The target is a DUF309 domain-containing protein from Megalodesulfovibrio gigas, possibly a single domain of it. The site is a helical surface mixing aromatic, aliphatic and charged side chains.

Target sequence: MLLQAVAAFNARAYWDCHYLLEPLWLADRNPTRDFFKGLIQVAGGLYHVDRNNRAGAVSLLHKGPAYLRPFAPQCQGLDVAACRIQAAAVLEFVQAVPPALPLPALPDTLRPRL

Starting antibody Fv: VH: QVQLVQSGAEVKKPGSSVKVSCKASGGPGNFNLISWVRQAPGQGLEWMGWIYHLLDETNYAQKFQGRVIITADESSNTAYMELNSLKSEDTAVYYCAKVRQLFDLSSVSKFRYVLPIWGQGTMVTVSS VL: DIVLTQTPLSLPVSLGDQASISCRSSQSLVDSNGNTYLHWYLQKPGQSPKLLIYKASNRASGVPDRFSGSGSGTDFTLKISRVEAEDLGVYFCSQTFLDGTATFGAGTKLELK

A model of the two together, with the target as the first chain:
Amino acid sequence: MLLQAVAAFNARAYWDCHYLLEPLWLADRNPTRDFFKGLIQVAGGLYHVDRNNRAGAVSLLHKGPAYLRPFAPQCQGLDVAACRIQAAAVLEFVQAVPPALPLPALPDTLRPRL
Amino acid sequence: QVQLVQSGAEVKKPGSSVKVSCKASGGPGNFNLISWVRQAPGQGLEWMGWIYHLLDETNYAQKFQGRVIITADESSNTAYMELNSLKSEDTAVYYCAKVRQLFDLSSVSKFRYVLPIWGQGTMVTVSS
Amino acid sequence: DIVLTQTPLSLPVSLGDQASISCRSSQSLVDSNGNTYLHWYLQKPGQSPKLLIYKASNRASGVPDRFSGSGSGTDFTLKISRVEAEDLGVYFCSQTFLDGTATFGAGTKLELK
């Protein structure tokens, strides 16, 4: 499940990524629930970027990395510190686009990888 | 199993608002995705919208856009549907339902689903 | 918008009869992978709707095998091989083919003669 979600994320299949992570989040009764929630929200934020949903993108690219913060630098084999940095770069890109304009395609060089 | 329990029946005057609650209980984890469907007396089912809590996303049927507000409170496992500027044709039973996504590993970017679990319904009567 | 047209609107039966309910969609409900997003619900008198069939032909958990769904594209059928008293109520077809949206047919009332 987690490895499949990582593969979906890296393939830019962000809806699939969040779907694969949701059962892990629902089943986890430990503090690591927030690790899965943070990953879901980073993927959801990128999904919103691709859907031209500025408000959703800004909200989740803010919240997701915040949920991941306690799990930096690494959790369950994932580089959480890099994930947070890459998500912050995307958020900055989105916020630089004037609100009246649609979001442009996210440059390949800004696409996060897990 | 997850159960959805809704707030009680309401009688409202035209022009007012109603806020119906839907509390999830009896299952593991938090509720995440709740849909709202209404049924006028003797009529069929009409989808109103949903909230996807984890994704901070709402989606409203065009008919209700601008009048409906769907929210959630994760701490209480409760979703809310508020319908404003009530008219007599808004007299209906209002249902919340838990969404189950229909996932296909080869299908990307489409949100498709079914509604396997429904609340008991809340009768809202709008009369002068 | 996708319109679902159910026929008949009322279906009087005797217990033990076979029943057949049709749902026609204004456009195809099949995606590029061959998946169909037409579902069936039953609402018994005084109760909330209950999922019966999803993706045209799949029975939901706990649904008896006397219920079967078939069809593809735009034309769908729900069949009940032998109607029991607990099967009486209103049957709705529903689609979730469009991203995140849903529509319902007008319903078919299955009732005793």

Numbering is sequential along each chain. Antibody residues are marked VH or VL, and unmarked residues are the target's. Every structure and outcome here comes from prediction, not experiment.

At the start, CDR-H2 sets VH L54 against W25, K37 and I40, and VH L55 against W15, H18 and L60. Beside them, VH D56 pairs with K63 and VH E57 with R51. In CDR-H3, VH Q101 and VH F103 meet Y19.

## Variant 1

Relative to the parent sequence, VH L54Q/L55G seems to strongly disfavor complex formation in the model. No reliable pose emerges. Both leucines supply nonpolar packing, and trading them for a polar amide and a glycine probably strips much of it away.

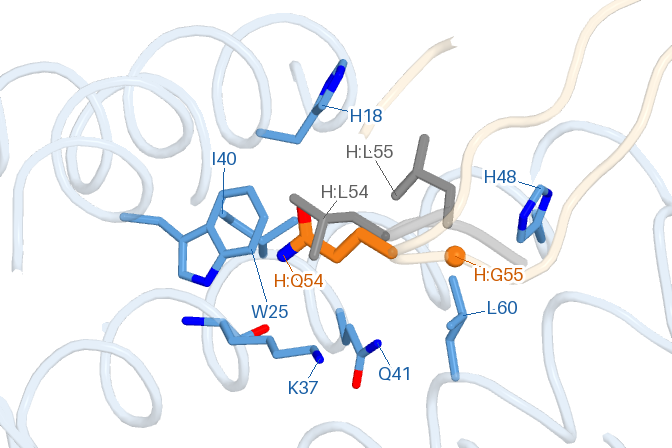
VH L54Q/L55G overlaid on the earlier pose near H18, W25, I40 and L60, with old side chains gray, new ones orange and target residues blue. These views use one predicted model apiece and draw its polar contacts as dashes; a bond that most other predictions lack is treated as absent in the text.

## Variant 2

With VH L54M/D56N installed, the antibody is predicted to be an inferior binder, and its placement is uncertain. Methionine keeps the hydrophobicity but changes the shape offered to W25 and I40, while asparagine lacks the charge that pairs with K63. Either could be responsible.

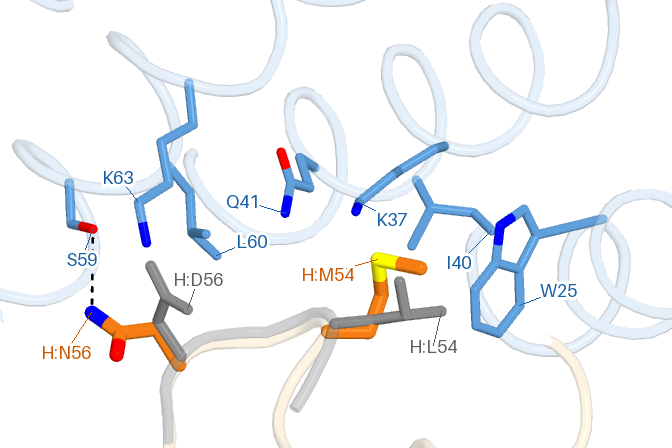
VH L54M/D56N with W25, K37, I40, S59, L60 and K63.

## Variant 3

The binder bearing VH E57M/Q101R and VL D99H outperforms the parent sequence in prediction and takes its place. VH R101 keeps the H18 hydrogen bond and Y19 packing, and adds a salt bridge to E22. VH M57 gives up the R51 salt bridge but lies against W15 as well as H48. VL H99 makes no persistent contact. Elsewhere, VH D104 and VH V108 gain backbone hydrogen bonds to Y19 and W15, respectively. Better charge matching and aromatic packing may both contribute.

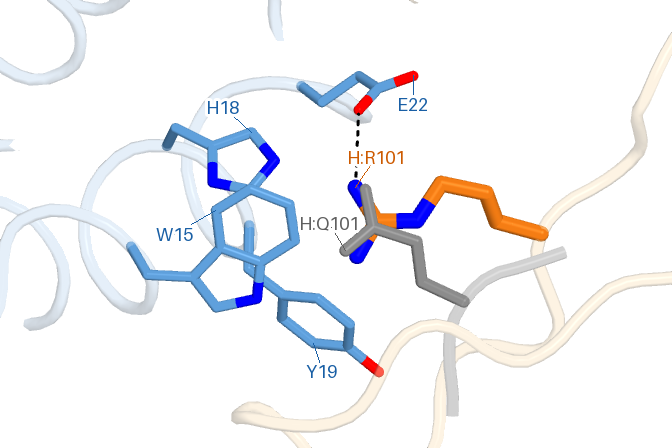
VH Q101R with W15, H18, Y19 and E22.

## Variant 4

Given VH L54F/F103K, the model expects diminished binding. VH F54 retains the leucine's contacts, including the backbone hydrogen bond to Q41. VH K103 loses the phenylalanine's contact with Y19, and VH V108 also leaves that ring. Reduced Y19 packing is a plausible cause, though a cost from the bulkier VH F54 cannot be excluded.

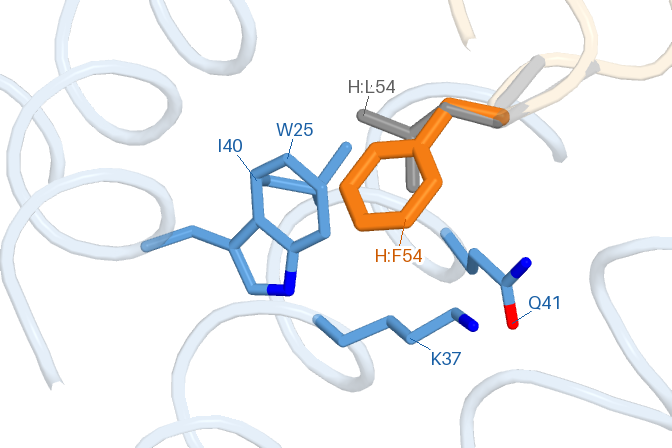
VH L54F with W25, K37, I40 and Q41.

## Variant 5

Carrying VH R101L/F103L, the binder is expected to attach much less firmly. Both leucines rest against Y19 and make backbone hydrogen bonds to it, but the arginine's links to H18 and E22 vanish, as does the VH D104 bond to Y19. Nonpolar coverage apparently cannot replace those polar interactions.

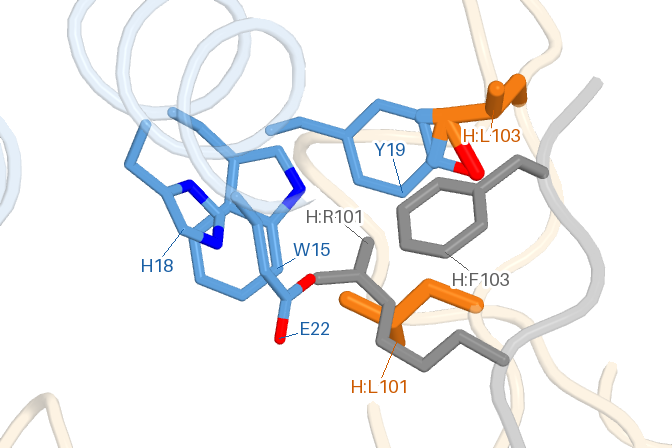
VH R101L/F103L with W15, H18, Y19 and E22.

## Variant 6

Next is VH P28T/R101L. Predicted verdict: a large loss. VH T28 only grazes L26, R29 and R33. VH L101 again touches Y19 without engaging H18 or E22, and neighboring hydrogen bonds to E22, Y19 and W15 disappear. VH R101L is common to this variant and the previous one, making it the likely cause.

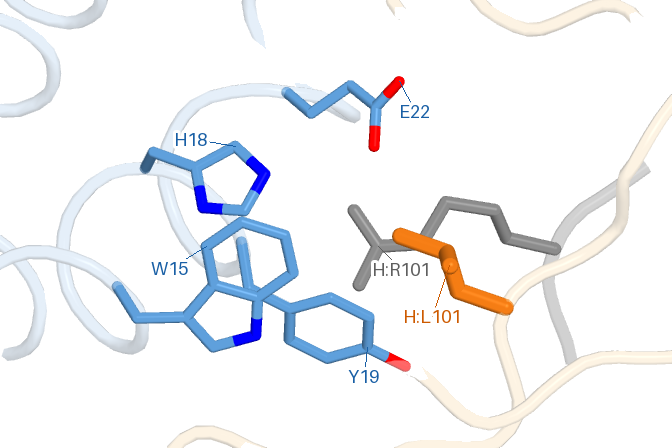
VH R101L with W15, H18, Y19 and E22.

## Variant 7

Relative to the parent sequence, VH D104M/S109G seems to leave predicted complex formation about the same, and is not kept. VH M104 exchanges a backbone hydrogen bond to Y19 for packing against it. VH position 109 makes only glancing contacts either way. Some contacts with W15, D16 and W25 fade without evident cost.

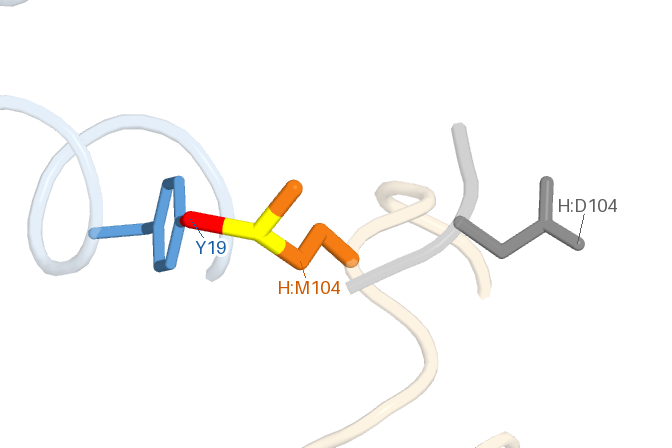
VH D104M with Y19, the old binder overlaid on the new pose.

## Variant 8

With VH M57D/D104V/L105F installed, the antibody is predicted to be a far inferior binder. The model cannot place it with confidence. A short, charged aspartate seems a poor substitute for methionine against W15 and H48, but the CDR-H3 mutations beside Y19 and L20 may also matter.

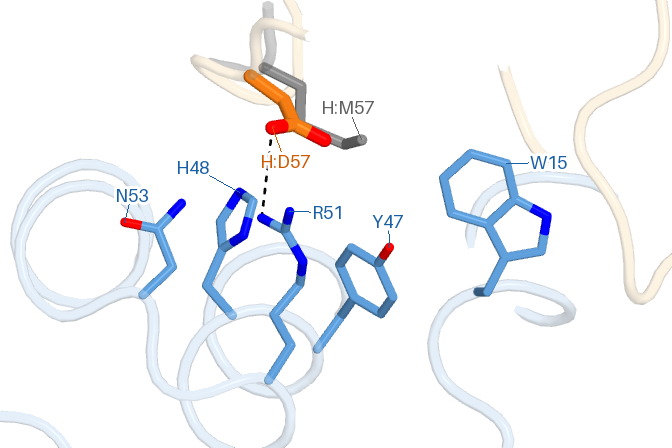
VH M57D with W15, Y47, H48 and R51.

## Variant 9

The binder bearing VH D56S/M57V underperforms the parent sequence in prediction. VH S56 makes a backbone hydrogen bond to H48 but loses the aspartate's contacts with S59, L60 and K63. The shorter VH V57 merely brushes W15, Y47 and H48. Hydrogen bonds to W15, H18 and E22 also lapse, suggesting that the loss of charge and reach loosens the wider interface.

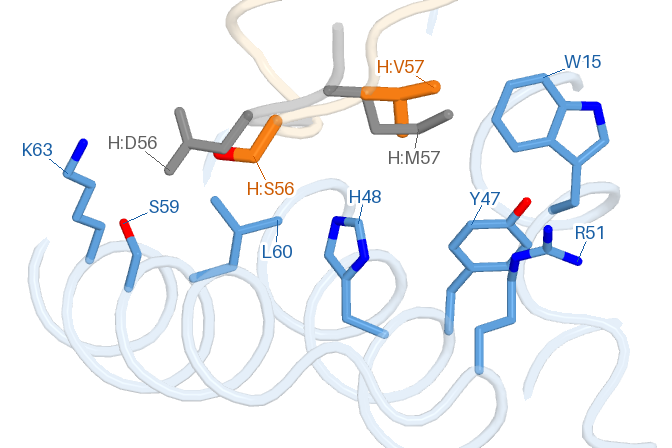
VH D56S/M57V with W15, Y47, H48, S59, L60 and K63.

## Variant 10

Given VH D104I/V108D, the model expects improved binding, and this becomes the parent sequence. VH I104 trades its predecessor's backbone hydrogen bond for packing against M1, Y19 and L20. VH D108 gives up the valine's contacts with W15, D16 and Y19. Meanwhile, VH Y52 settles against E22, VH L105 meets L20, and VH F103 gains a backbone hydrogen bond to Y19. CDR-H3 may be reseating, but neither mutation can be credited alone.

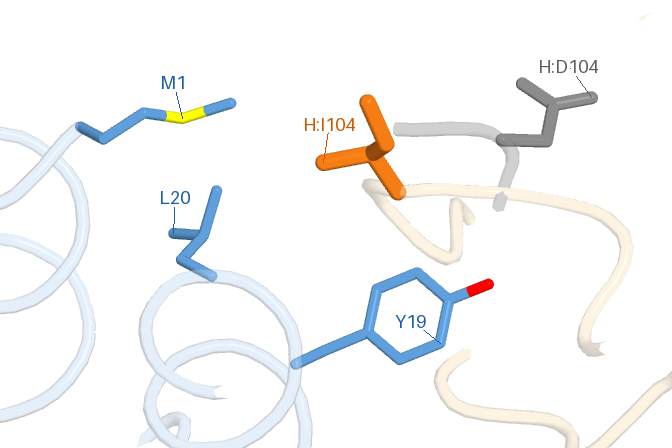
VH D104I with M1, Y19 and L20, the old binder overlaid on the new pose.

## Variant 11

Carrying VH D56Q/M57S/F103G, the binder is expected to attach far less firmly. VH Q56 keeps S59 and L60 but cannot form the K63 salt bridge. VH S57 falls away from W15 and H48. VH G103 preserves the backbone hydrogen bond to Y19, which needs no side chain. The lost charge pair and methionine packing are the most visible explanations.

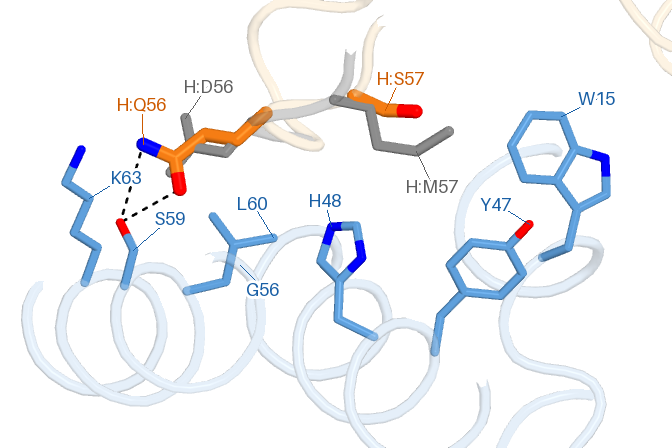
VH D56Q/M57S with W15, H48, S59, L60 and K63.

## Variant 12

Next is VH L54R/L102Y. Predicted verdict: a large loss. No dependable pose is found. Arginine would bring a positive charge against W25 and I40, close to the like charge of K37, which is probably unfavorable. VH L102 only skims Y19 in the parent sequence, and the tyrosine's effect is unknown.

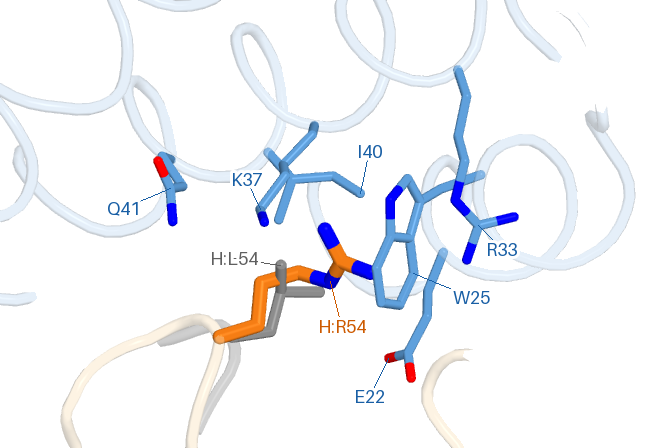
VH L54R overlaid on the earlier pose near W25, R33, K37 and I40.

## Variant 13

Relative to the parent sequence, VH N30D/I104D seems to favor complex formation in the model, and it becomes the new parent. VH D30 forms a salt bridge with R33, where asparagine has no lasting contact. The restored VH D104 swaps nonpolar packing for its backbone hydrogen bond to Y19. VH F103 extends onto E22 and P23, and VH S109 meets Y19, while VH R101 leaves that ring. The new charge pair may drive the gain, but it is not isolated. Evidently VH position 104 need not be hydrophobic.

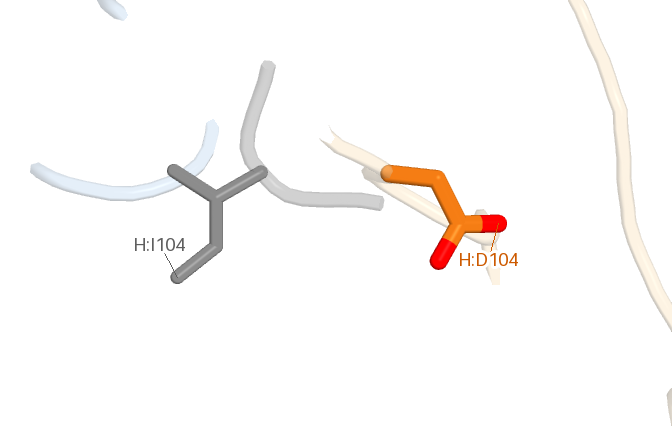
VH I104D, with the old binder overlaid on the new pose and no target residue near enough to draw.

## Variant 14

With VH F103Y/S109L installed, the antibody is predicted to be a roughly equivalent binder, so the parent sequence stays. VH Y103 keeps the ring against Y19, E22, P23 and L26 and adds a hydrogen bond to E22. VH L109 replaces a hydrogen bond to D16 with packing, retaining W15 and Y19. These exchanges may be minor or may cancel.

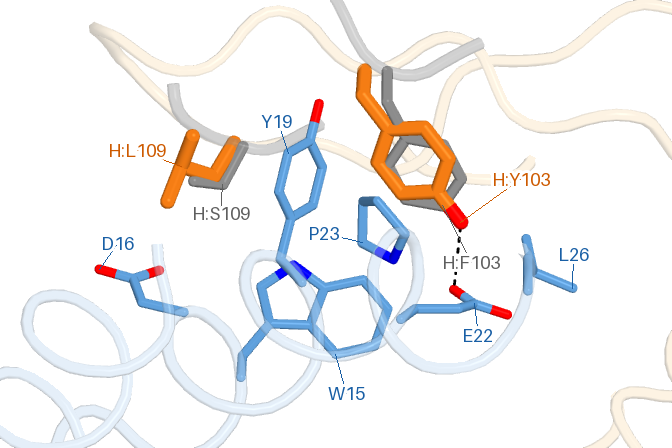
VH F103Y/S109L with W15, D16, Y19, E22, P23 and L26.

## Variant 15

The binder bearing VH L54P/M57Q falls far short of the parent sequence in prediction. Its pose is unresolved. Proline constrains the backbone and could disturb both the Q41 hydrogen bond and the packing against W25 and I40. Glutamine puts a polar tip where methionine meets W15, Y47 and H48.

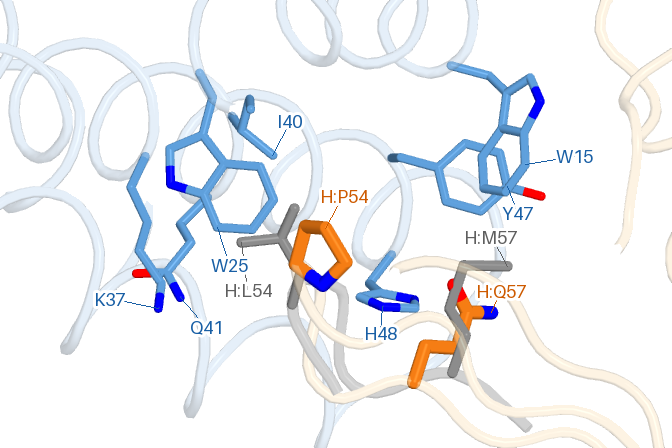
VH L54P/M57Q with W15, W25, I40, Q41, Y47 and H48.

## Variant 16

Given VH D56N/R101K, the model expects diminished binding. VH K101 preserves the H18 hydrogen bond and E22 salt bridge. VH N56 keeps L60 but loses S59 and K63, and the VH D30 salt bridge to R33 also goes. Losing the aspartate is the likelier cause, consistent with every other variant that replaces it.

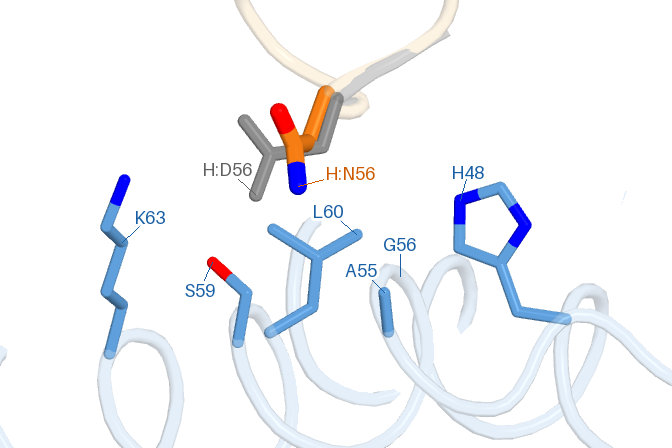
VH D56N with H48, S59, L60 and K63.

## What the predictions favor

The best design is variant 13, carrying VH N30D/E57M/Q101R/V108D and VL D99H. It is predicted to bind far better than the start, with moderate confidence in its interface.

Final sequence: VH: QVQLVQSGAEVKKPGSSVKVSCKASGGPGDFNLISWVRQAPGQGLEWMGWIYHLLDMTNYAQKFQGRVIITADESSNTAYMELNSLKSEDTAVYYCAKVRRLFDLSSDSKFRYVLPIWGQGTMVTVSS VL: DIVLTQTPLSLPVSLGDQASISCRSSQSLVDSNGNTYLHWYLQKPGQSPKLLIYKASNRASGVPDRFSGSGSGTDFTLKISRVEAEDLGVYFCSQTFLHGTATFGAGTKLELK

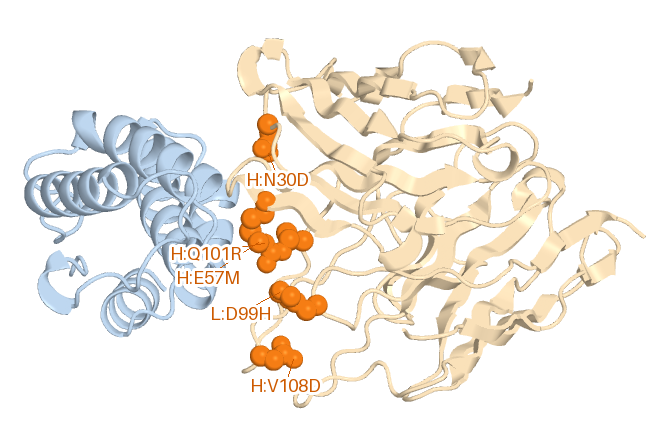
The final complex, with the target pale blue, the binder pale orange and side chains that differ from the start as orange spheres.

The predictions favor nonpolar packing flanked by matched charges, although every variant combines mutations, so individual roles remain inferences. CDR-H2 does best with VH L54 against W25, K37 and I40, VH L55 beside H18, and a long, nonpolar VH M57 across W15, Y47 and H48. The target's basic residues suit acids: VH D56 for K63, probably VH D30 for R33, and the untested framework residue VH E74 for K37.

In CDR-H3, the model prefers a long, positive side chain at VH 101 to reach H18 and E22, and an aromatic ring at VH 103 against Y19, P23 and L26. VH 104 and VH 109 appear more permissive. The changes to avoid are replacing VH L54, especially with a polar residue or proline, neutralizing VH D56, making VH 57 short or polar, and putting leucine at VH 101.